# Side-chain replacements in a nanobody modelled against protein aq_1857

The surface that this nanobody covers on protein aq_1857 consists of one face of a helix, the neighbouring β-strands and nearby loops. It offers hydrophobic side chains and accessible backbone, with polar and acidic groups around them.

Target sequence: MQEQAQQFIFKVTDKAVEEIKKVAQENNIENPILRIRVVPGGCSGFQYAMGFDDTVEEGDHVFEYDGVKVVIDPFSMPYVNGAELDYVVDFMGGGFTIRNPNATGSCGCGSSFSCG

Starting nanobody: QVQLQESGGGLVQAGGSLRLSCAASGSIRVLFPMGWYRQAPGKEREQVAGINYYGNTYYADSVKGRFTISRDNDTVYLQMNSLKPEDTAVYYCAATSDFMARYEDSYDYWGQGTQVTVSS

Folding the sequences together gives this model.
Amino acid sequence: MQEQAQQFIFKVTDKAVEEIKKVAQENNIENPILRIRVVPGGCSGFQYAMGFDDTVEEGDHVFEYDGVKVVIDPFSMPYVNGAELDYVVDFMGGGFTIRNPNATGSCGCGSSFSCG
Amino acid sequence: QVQLQESGGGLVQAGGSLRLSCAASGSIRVLFPMGWYRQAPGKEREQVAGINYYGNTYYADSVKGRFTISRDNDTVYLQMNSLKPEDTAVYYCAATSDFMARYEDSYDYWGQGTQVTVSS
């Protein structure tokens, strides 16, 4: 496999940026780095993991939106290329979601996916 | 270093109530979801309840309607009503820093546990 540097896209909505900043502020995190990973698990074979991190590693893909750094490791990046992180609020409450064009299916939990 | 400290355990008569608390400290990471597990002697550890950062909750079937999990900043509570001898166990607080973790997933951080004993 030959990876094309600098051609990856990961989108973050204004709502998601605002919520990340709010959570960071509530927890005294000055320079928020949000790490997104694709990990084995869930009913569909893969699932997302997302949390604050304190460092950017060599080889990470970095996307910056209004002072928030979203970092994605080189293994995960192809699986989420072209995906979008959003924050949605409905009658069930608020939550982050990833809309991923590479996903080929999901189970009823909504947090896992298959990717070929 | 993340520290989880449970409190509120003890001895209570069947039909009684207890309220467990779990305080989190020592991390620059956001700790959620958080949850409660229990383990009786000679039995497997089981998840009792979970709560995410935004207040969405999960309960095991064995405790639905009797237990309530809630969160106030860095503290998570488990209100246990209508206690039965079967609820006797060590109760553990658990947490992760993964916003997308489900309640049934593995948790990264664990407390030392607090004993709950329900006598007949």

Structures and outcomes alike are computed, not measured: each change in binding is a structure prediction model's assessment of the interface. Every mutant is built on, and compared with, the best design so far, called the incumbent. Replacements always refer to the nanobody, whose binding loops are CDR1, CDR2 and CDR3. Numbering runs sequentially along each chain and follows no antibody scheme.

## 1. p.Tyr54Lys

Tyr54, in CDR2, lies against the target's helix residue Glu19 and hydrogen-bonds to it. Lysine brings a predicted loss in binding, and the complex can no longer be placed with confidence. Although its charge complements glutamate, a flexible chain probably substitutes poorly for a ring that both packs and positions a hydroxyl.

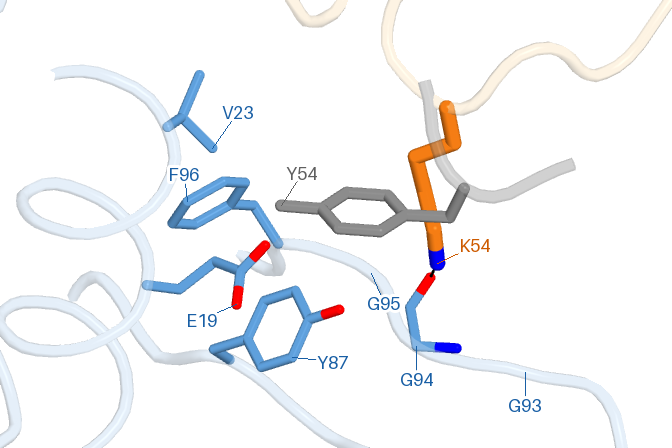
The p.Tyr54Lys site near target Glu19, Val23 and Tyr87, with the old side chain gray, the new one orange and target residues blue. Each close-up shows one of several predicted models, with close polar atoms joined by dashes; the text follows the consensus of the predictions, so the two can differ.

## 2. p.Tyr53Gly/p.Asp98Glu/p.Phe99Pro

Tyr53 (CDR2) rests on target Val23 and hydrogen-bonds to Glu26 and Asn27. In CDR3, Asp98 contacts target Ala49 and bonds to the Met50 backbone. Phe99 pairs its own backbone with that of Met50 and packs against target Val23, Met50, Gly51, Phe52 and Phe96.

The prediction is a loss, with no reliable binding geometry. Two rings disappear and proline lacks a backbone NH, but these possible causes cannot be separated.

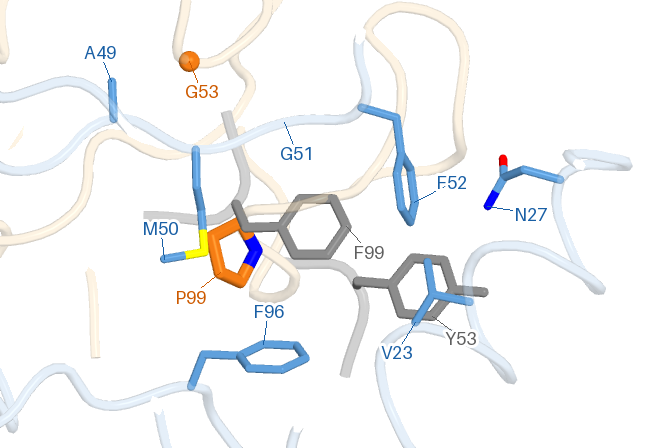
Replacements p.Phe99Pro and p.Tyr53Gly beside target Val23, Asn27, Met50 and Phe52.

## 3. p.Tyr54Gln/p.Asn56Gln/p.Phe99Trp

Tyr54 bonds to target Glu19, its CDR2 neighbour Asn56 grazes target Met92, and Phe99 occupies the hydrophobic patch around target Met50. Together the replacements give a predicted loss and an uncertain docking. Tryptophan may be too bulky, though removing the Tyr54 ring could matter as much.

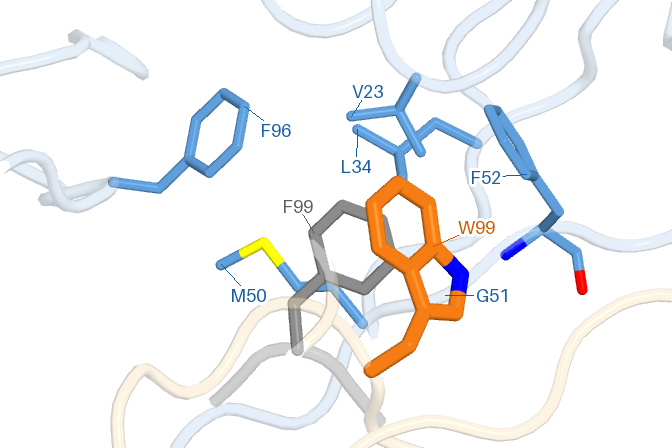
Replacement p.Phe99Trp among target Val23, Leu34, Met50, Phe52 and Phe96.

## 4. p.Val30Gln

Val30, in CDR1, sits against target Asn27 and Phe52. A loss is predicted for glutamine, and no dependable complex emerges. A compact, nonpolar side chain plausibly suits the Phe52 ring better than a longer, polar one.

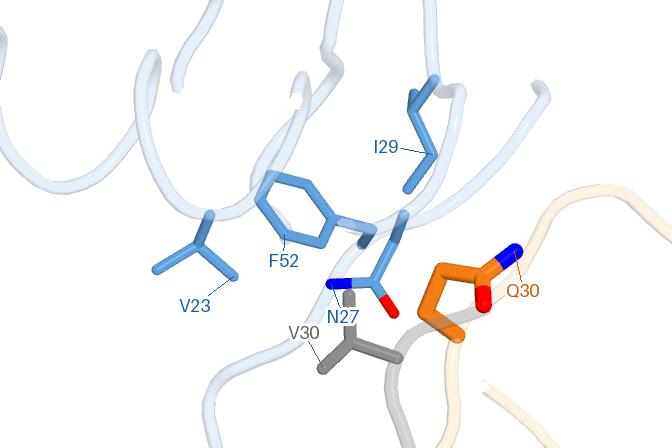
Replacement p.Val30Gln near target Val23, Asn27, Ile29 and Phe52.

## 5. p.Ile28Gly/p.Val30Thr/p.Tyr54Val

Ile28 (CDR1) only brushes target Ile29, whereas Val30 meets target Asn27 and Phe52, and Tyr54 engages target Glu19. This mutant registers a predicted loss, its orientation unresolved. Valine cannot make the side-chain hydrogen bond to Glu19, but a looser, more polar CDR1 may also contribute.

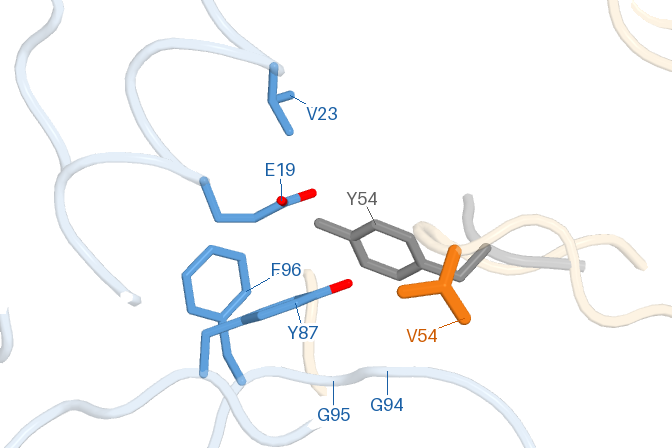
Replacement p.Tyr54Val near target Glu19, Tyr87 and Phe96.

## 6. p.Ile28Tyr/p.Tyr54Ser/p.Asp98Tyr

Ile28 lies marginally against target Ile29, Tyr54 bonds to target Glu19, and Asp98 meets target Ala49 and the Met50 backbone. The outcome is a predicted loss without a trustworthy pose. Serine may be too short to reach Glu19, and tyrosine at 98 may crowd the strand; neither effect is isolated.

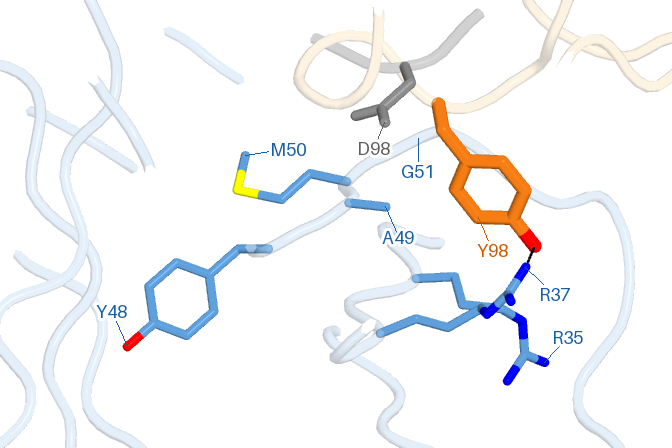
Replacement p.Asp98Tyr beside target Tyr48, Ala49, Met50 and Gly51.

## 7. p.Asp105Asn

Asp105, in CDR3, makes only glancing contact with target Gln47. Exchanging its acid for an amide produces a predicted loss and leaves the binding mode undetermined. So faint a contact does not explain the result.

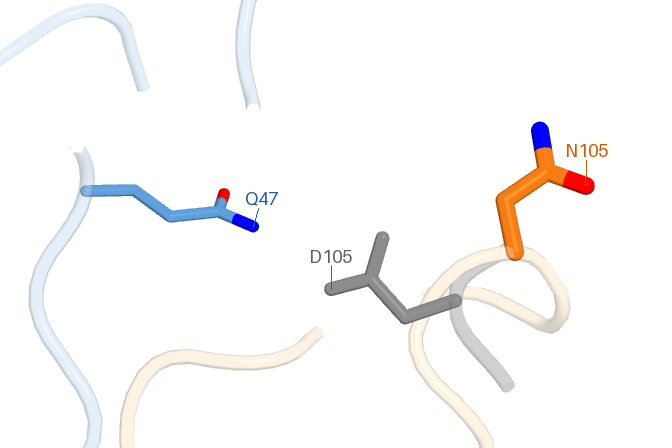
Replacement p.Asp105Asn with target Gln47.

## 8. p.Arg102Gly

Arg102, also in CDR3, skims target Gln47, Cys109 and Ser111. Predicted binding is essentially unchanged, and the starting design remains the incumbent. Glycine makes no consistent contact with the target, which suggests that the arginine contributes little.

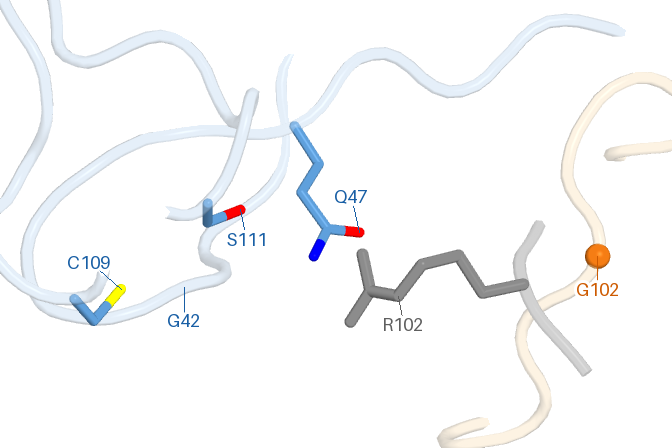
Replacement p.Arg102Gly near target Gln47, Cys109 and Ser111.

## 9. p.Phe99Tyr

Phe99 packs among target Val23, Met50, Gly51, Phe52 and Phe96. Adding one hydroxyl to its ring leads to a predicted loss, with no convincing placement of the nanobody. The patch probably has little room for that group, or no polar partner for it.

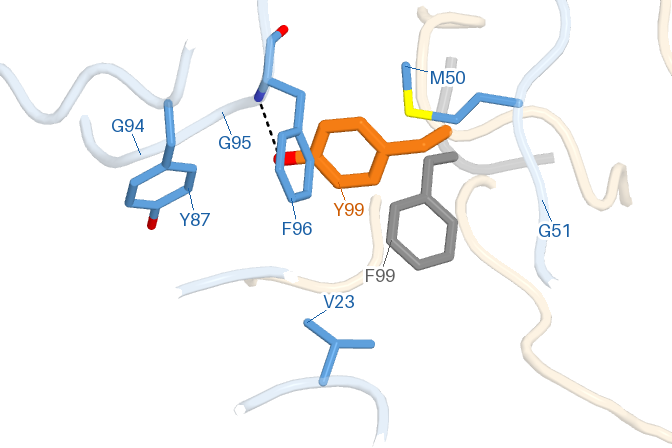
Replacement p.Phe99Tyr among target Val23, Met50, Gly51 and Phe96.

## 10. p.Val30Tyr/p.Asn56Val/p.Met100Leu

Val30 contacts target Asn27 and Phe52, Asn56 grazes target Met92, and Met100 (CDR3) leans on target Met50. The combination yields a predicted loss and an ill-defined complex. A large ring in place of Val30 could obstruct the approach to the helix, although any of the three replacements might be responsible.

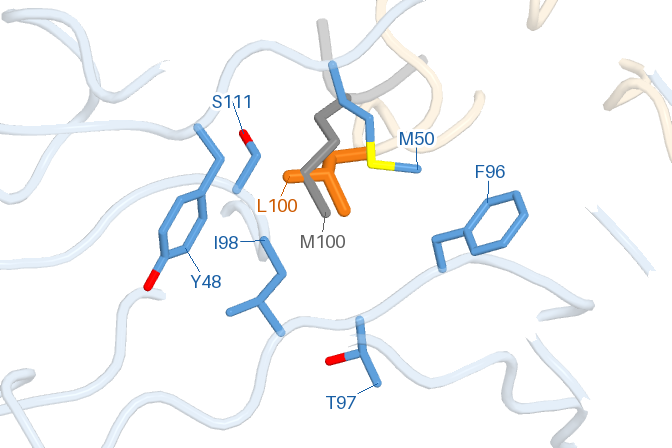
Replacement p.Met100Leu near target Tyr48, Met50, Phe96 and Ile98.

## 11. p.Pro33Val

Pro33, in CDR1, has no persistent contact with the target. Valine brings a large predicted gain, and this mutant becomes the incumbent. The new residue makes no lasting contact either, so direct interactions cannot explain the result. Removing proline's constraint and restoring a backbone NH may help the binding loops settle.

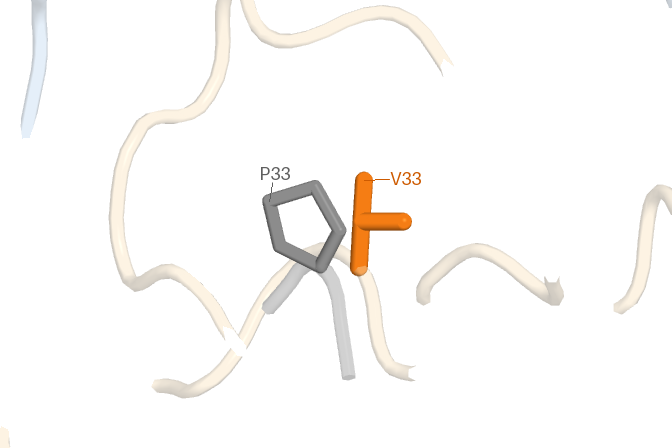
Replacement p.Pro33Val, with no target residue close enough to be drawn.

## 12. p.Met100Leu

In the Val33 incumbent, Met100 reaches target Tyr48, Met50, Phe96, Thr97 and Ile98. Leucine gives a predicted gain and is carried forward. It exchanges the Thr97 contact for one with Ala49, while the nanobody's Phe99 picks up target Val23, a contact the preceding incumbent lacks.

The branched, less flexible side chain may fit these hydrophobic strands more snugly. The loss in mutant 10 therefore probably reflects its other replacements or its Pro33 background.

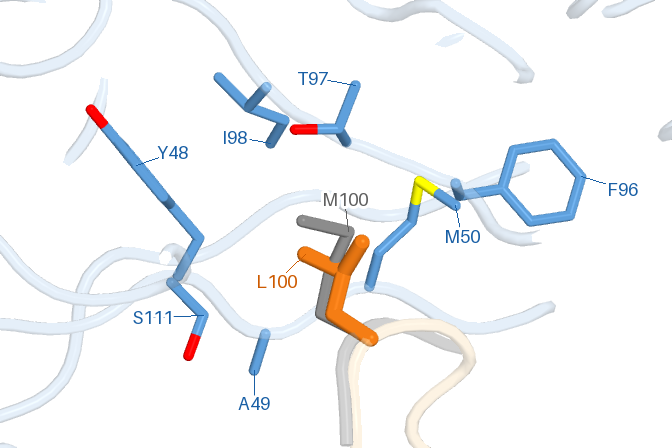
Replacement p.Met100Leu against target Tyr48, Ala49, Met50, Phe96 and Ile98.

## 13. p.Ser106Pro

Ser106, in CDR3, makes no sustained contact with the target. With proline, predicted binding stays about level, and the incumbent is retained. The new residue likewise stays clear of the target, and the loop seems to tolerate its rigidity.

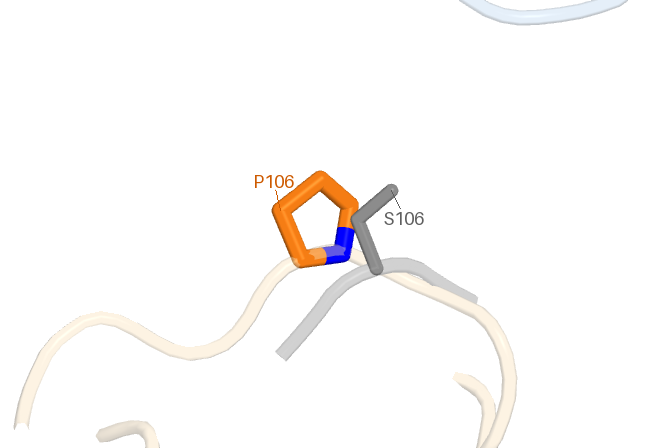
Replacement p.Ser106Pro, with no target residue near enough to show.

## 14. p.Phe99Tyr

With Val33 and Leu100 in place, Phe99 contacts target Val23, Leu34, Met50, Gly51, Phe52 and Phe96. Tyrosine incurs a large predicted loss. It keeps the backbone bond to Met50 and packs against Met50, Phe52 and Phe96, but gives up the other contacts; Leu100 also leaves target Ala49. As in mutant 9, the hydroxyl appears ill suited to this nonpolar site.

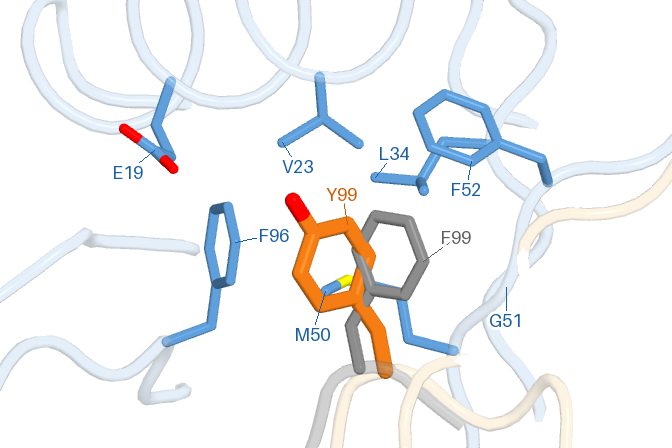
Replacement p.Phe99Tyr among target Val23, Leu34, Met50, Phe52 and Phe96.

## 15. p.Tyr53Lys

Tyr53 covers target Val23 and hydrogen-bonds to Glu26 and Asn27 on the same helix. A large loss is predicted for lysine, and the docking becomes unreliable. A possible salt bridge to Glu26 apparently cannot replace tyrosine's combination of flat packing surface and well-placed hydroxyl.

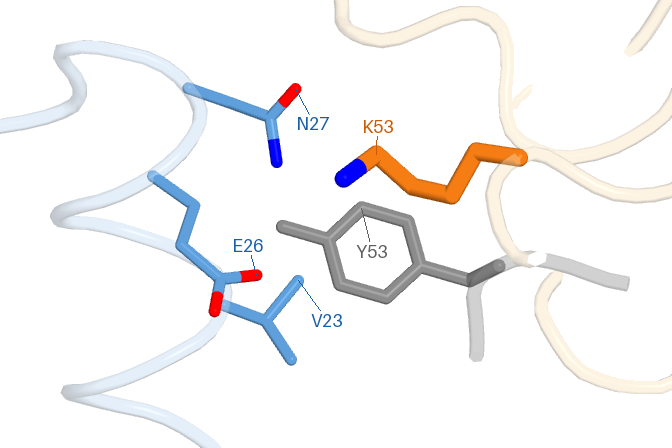
Replacement p.Tyr53Lys facing target Val23, Glu26 and Asn27.

## 16. p.Tyr54Asn

Tyr54 bonds to target Glu19 and, in this incumbent, packs against both Glu19 and Tyr87. Asparagine causes a large predicted loss, with no credible arrangement of the complex. Considered alongside lysine at this position, it suggests that hydrogen-bonding capacity is insufficient without the ring's reach and surface.

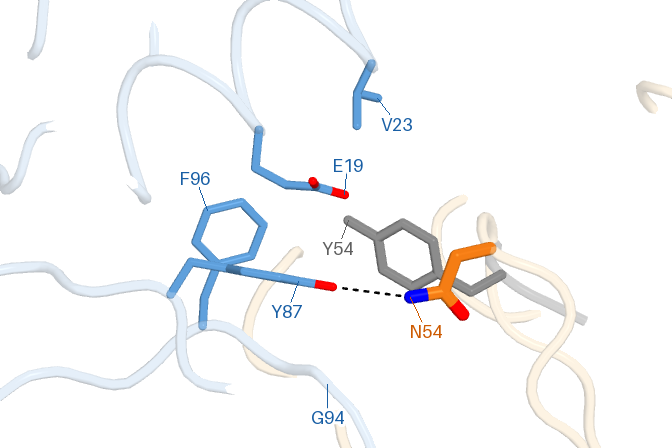
Replacement p.Tyr54Asn near target Glu19, Val23 and Tyr87.

## 17. p.Asp98Asn/p.Phe99Leu/p.Ser106Pro

Asp98 contacts target Ala49 and the Met50 backbone, Phe99 fills the adjoining hydrophobic patch, and Ser106 has no regular partner. The result is a predicted gain, and all three replacements pass into the new incumbent.

Asn98 preserves the aspartate's interactions. Leu99 retains the backbone bond and packs against target Met50, Gly51 and Phe52, while Pro106 just reaches target Gln47. Leu100 recovers target Thr97, and the nanobody's Arg29 stops packing against target Asp53.

Because Pro106 alone is neutral, the benefit plausibly comes from removing a charge at 98 or fitting a smaller hydrophobe at 99, though neither is tested singly.

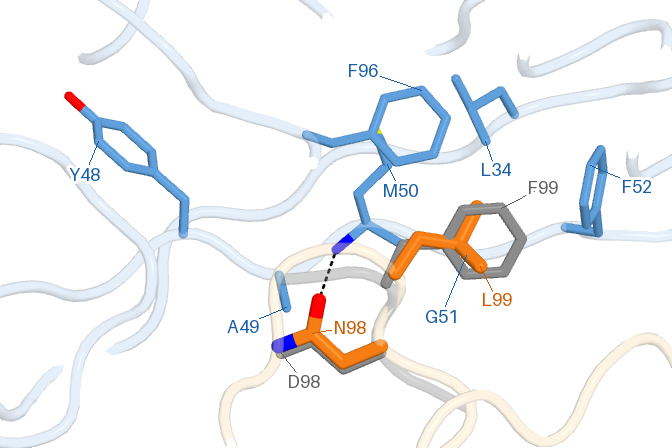
Replacements p.Phe99Leu and p.Asp98Asn along target Ala49, Met50, Gly51 and Phe52.

## 18. p.Tyr53Leu/p.Leu99Ser/p.Arg102His

Tyr53 engages target Val23, Glu26 and Asn27, Leu99 lies along target Met50 to Phe52, and Arg102 brushes target Gly110. This mutant suffers a large predicted loss, and its position on the target is uncertain. Forfeiting the Tyr53 hydrogen bonds and the Leu99 hydrophobic surface seems a likelier cause than changing the peripheral arginine.

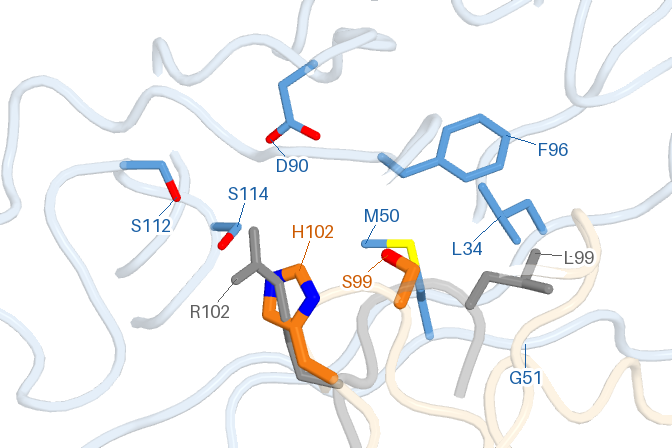
Replacements p.Leu99Ser and p.Arg102His near target Leu34, Met50, Phe96 and Ser112.

## The best design and what the target favors

Mutant 17 is the best design overall, with a confidently modelled interface and a large predicted gain over the start. It carries p.Pro33Val/p.Asp98Asn/p.Phe99Leu/p.Met100Leu/p.Ser106Pro.

Final nanobody: QVQLQESGGGLVQAGGSLRLSCAASGSIRVLFVMGWYRQAPGKEREQVAGINYYGNTYYADSVKGRFTISRDNDTVYLQMNSLKPEDTAVYYCAATSNLLARYEDPYDYWGQGTQVTVSS

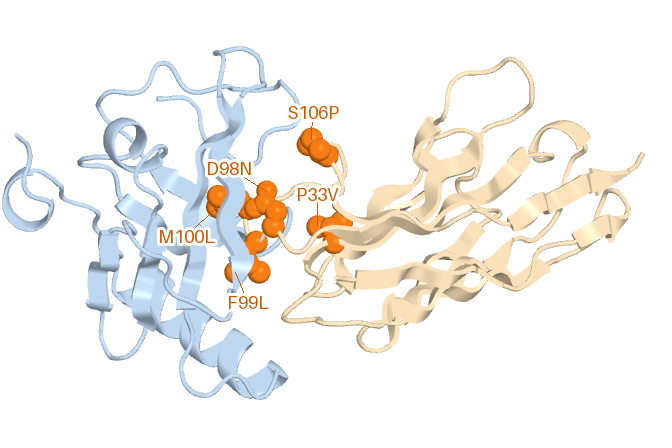
The final complex, with the target pale blue, the nanobody pale orange and side chains that differ from the start as orange spheres.

Along the target's helix, the predictions favor tyrosine at nanobody positions 53 and 54, bonding to Glu26 and Asn27 and to Glu19, respectively. Position 30 appears to need a compact hydrophobe against target Val23, Asn27 and Phe52. Nanobody Arg29, which is never varied, forms a salt bridge with target Asp54 in the final model.

Along the strands, the favored design holds the target's Met50 backbone with hydrogen bonds from Asn98 and the Leu99 main chain. Position 99 suits leucine or phenylalanine, and position 100 favors leucine against target Tyr48, Met50 and Phe96 to Ile98. Away from direct contact, valine is strongly preferred to proline at nanobody position 33, while position 106 and, in the starting design, position 102 tolerate the single replacements tried.

The predictions argue against exchanging either CDR2 tyrosine for lysine merely to match an acidic partner, or shortening Tyr54 to asparagine. They also disfavor glutamine at 30, tyrosine at 99 and, at least in the starting design, asparagine in place of Asp105.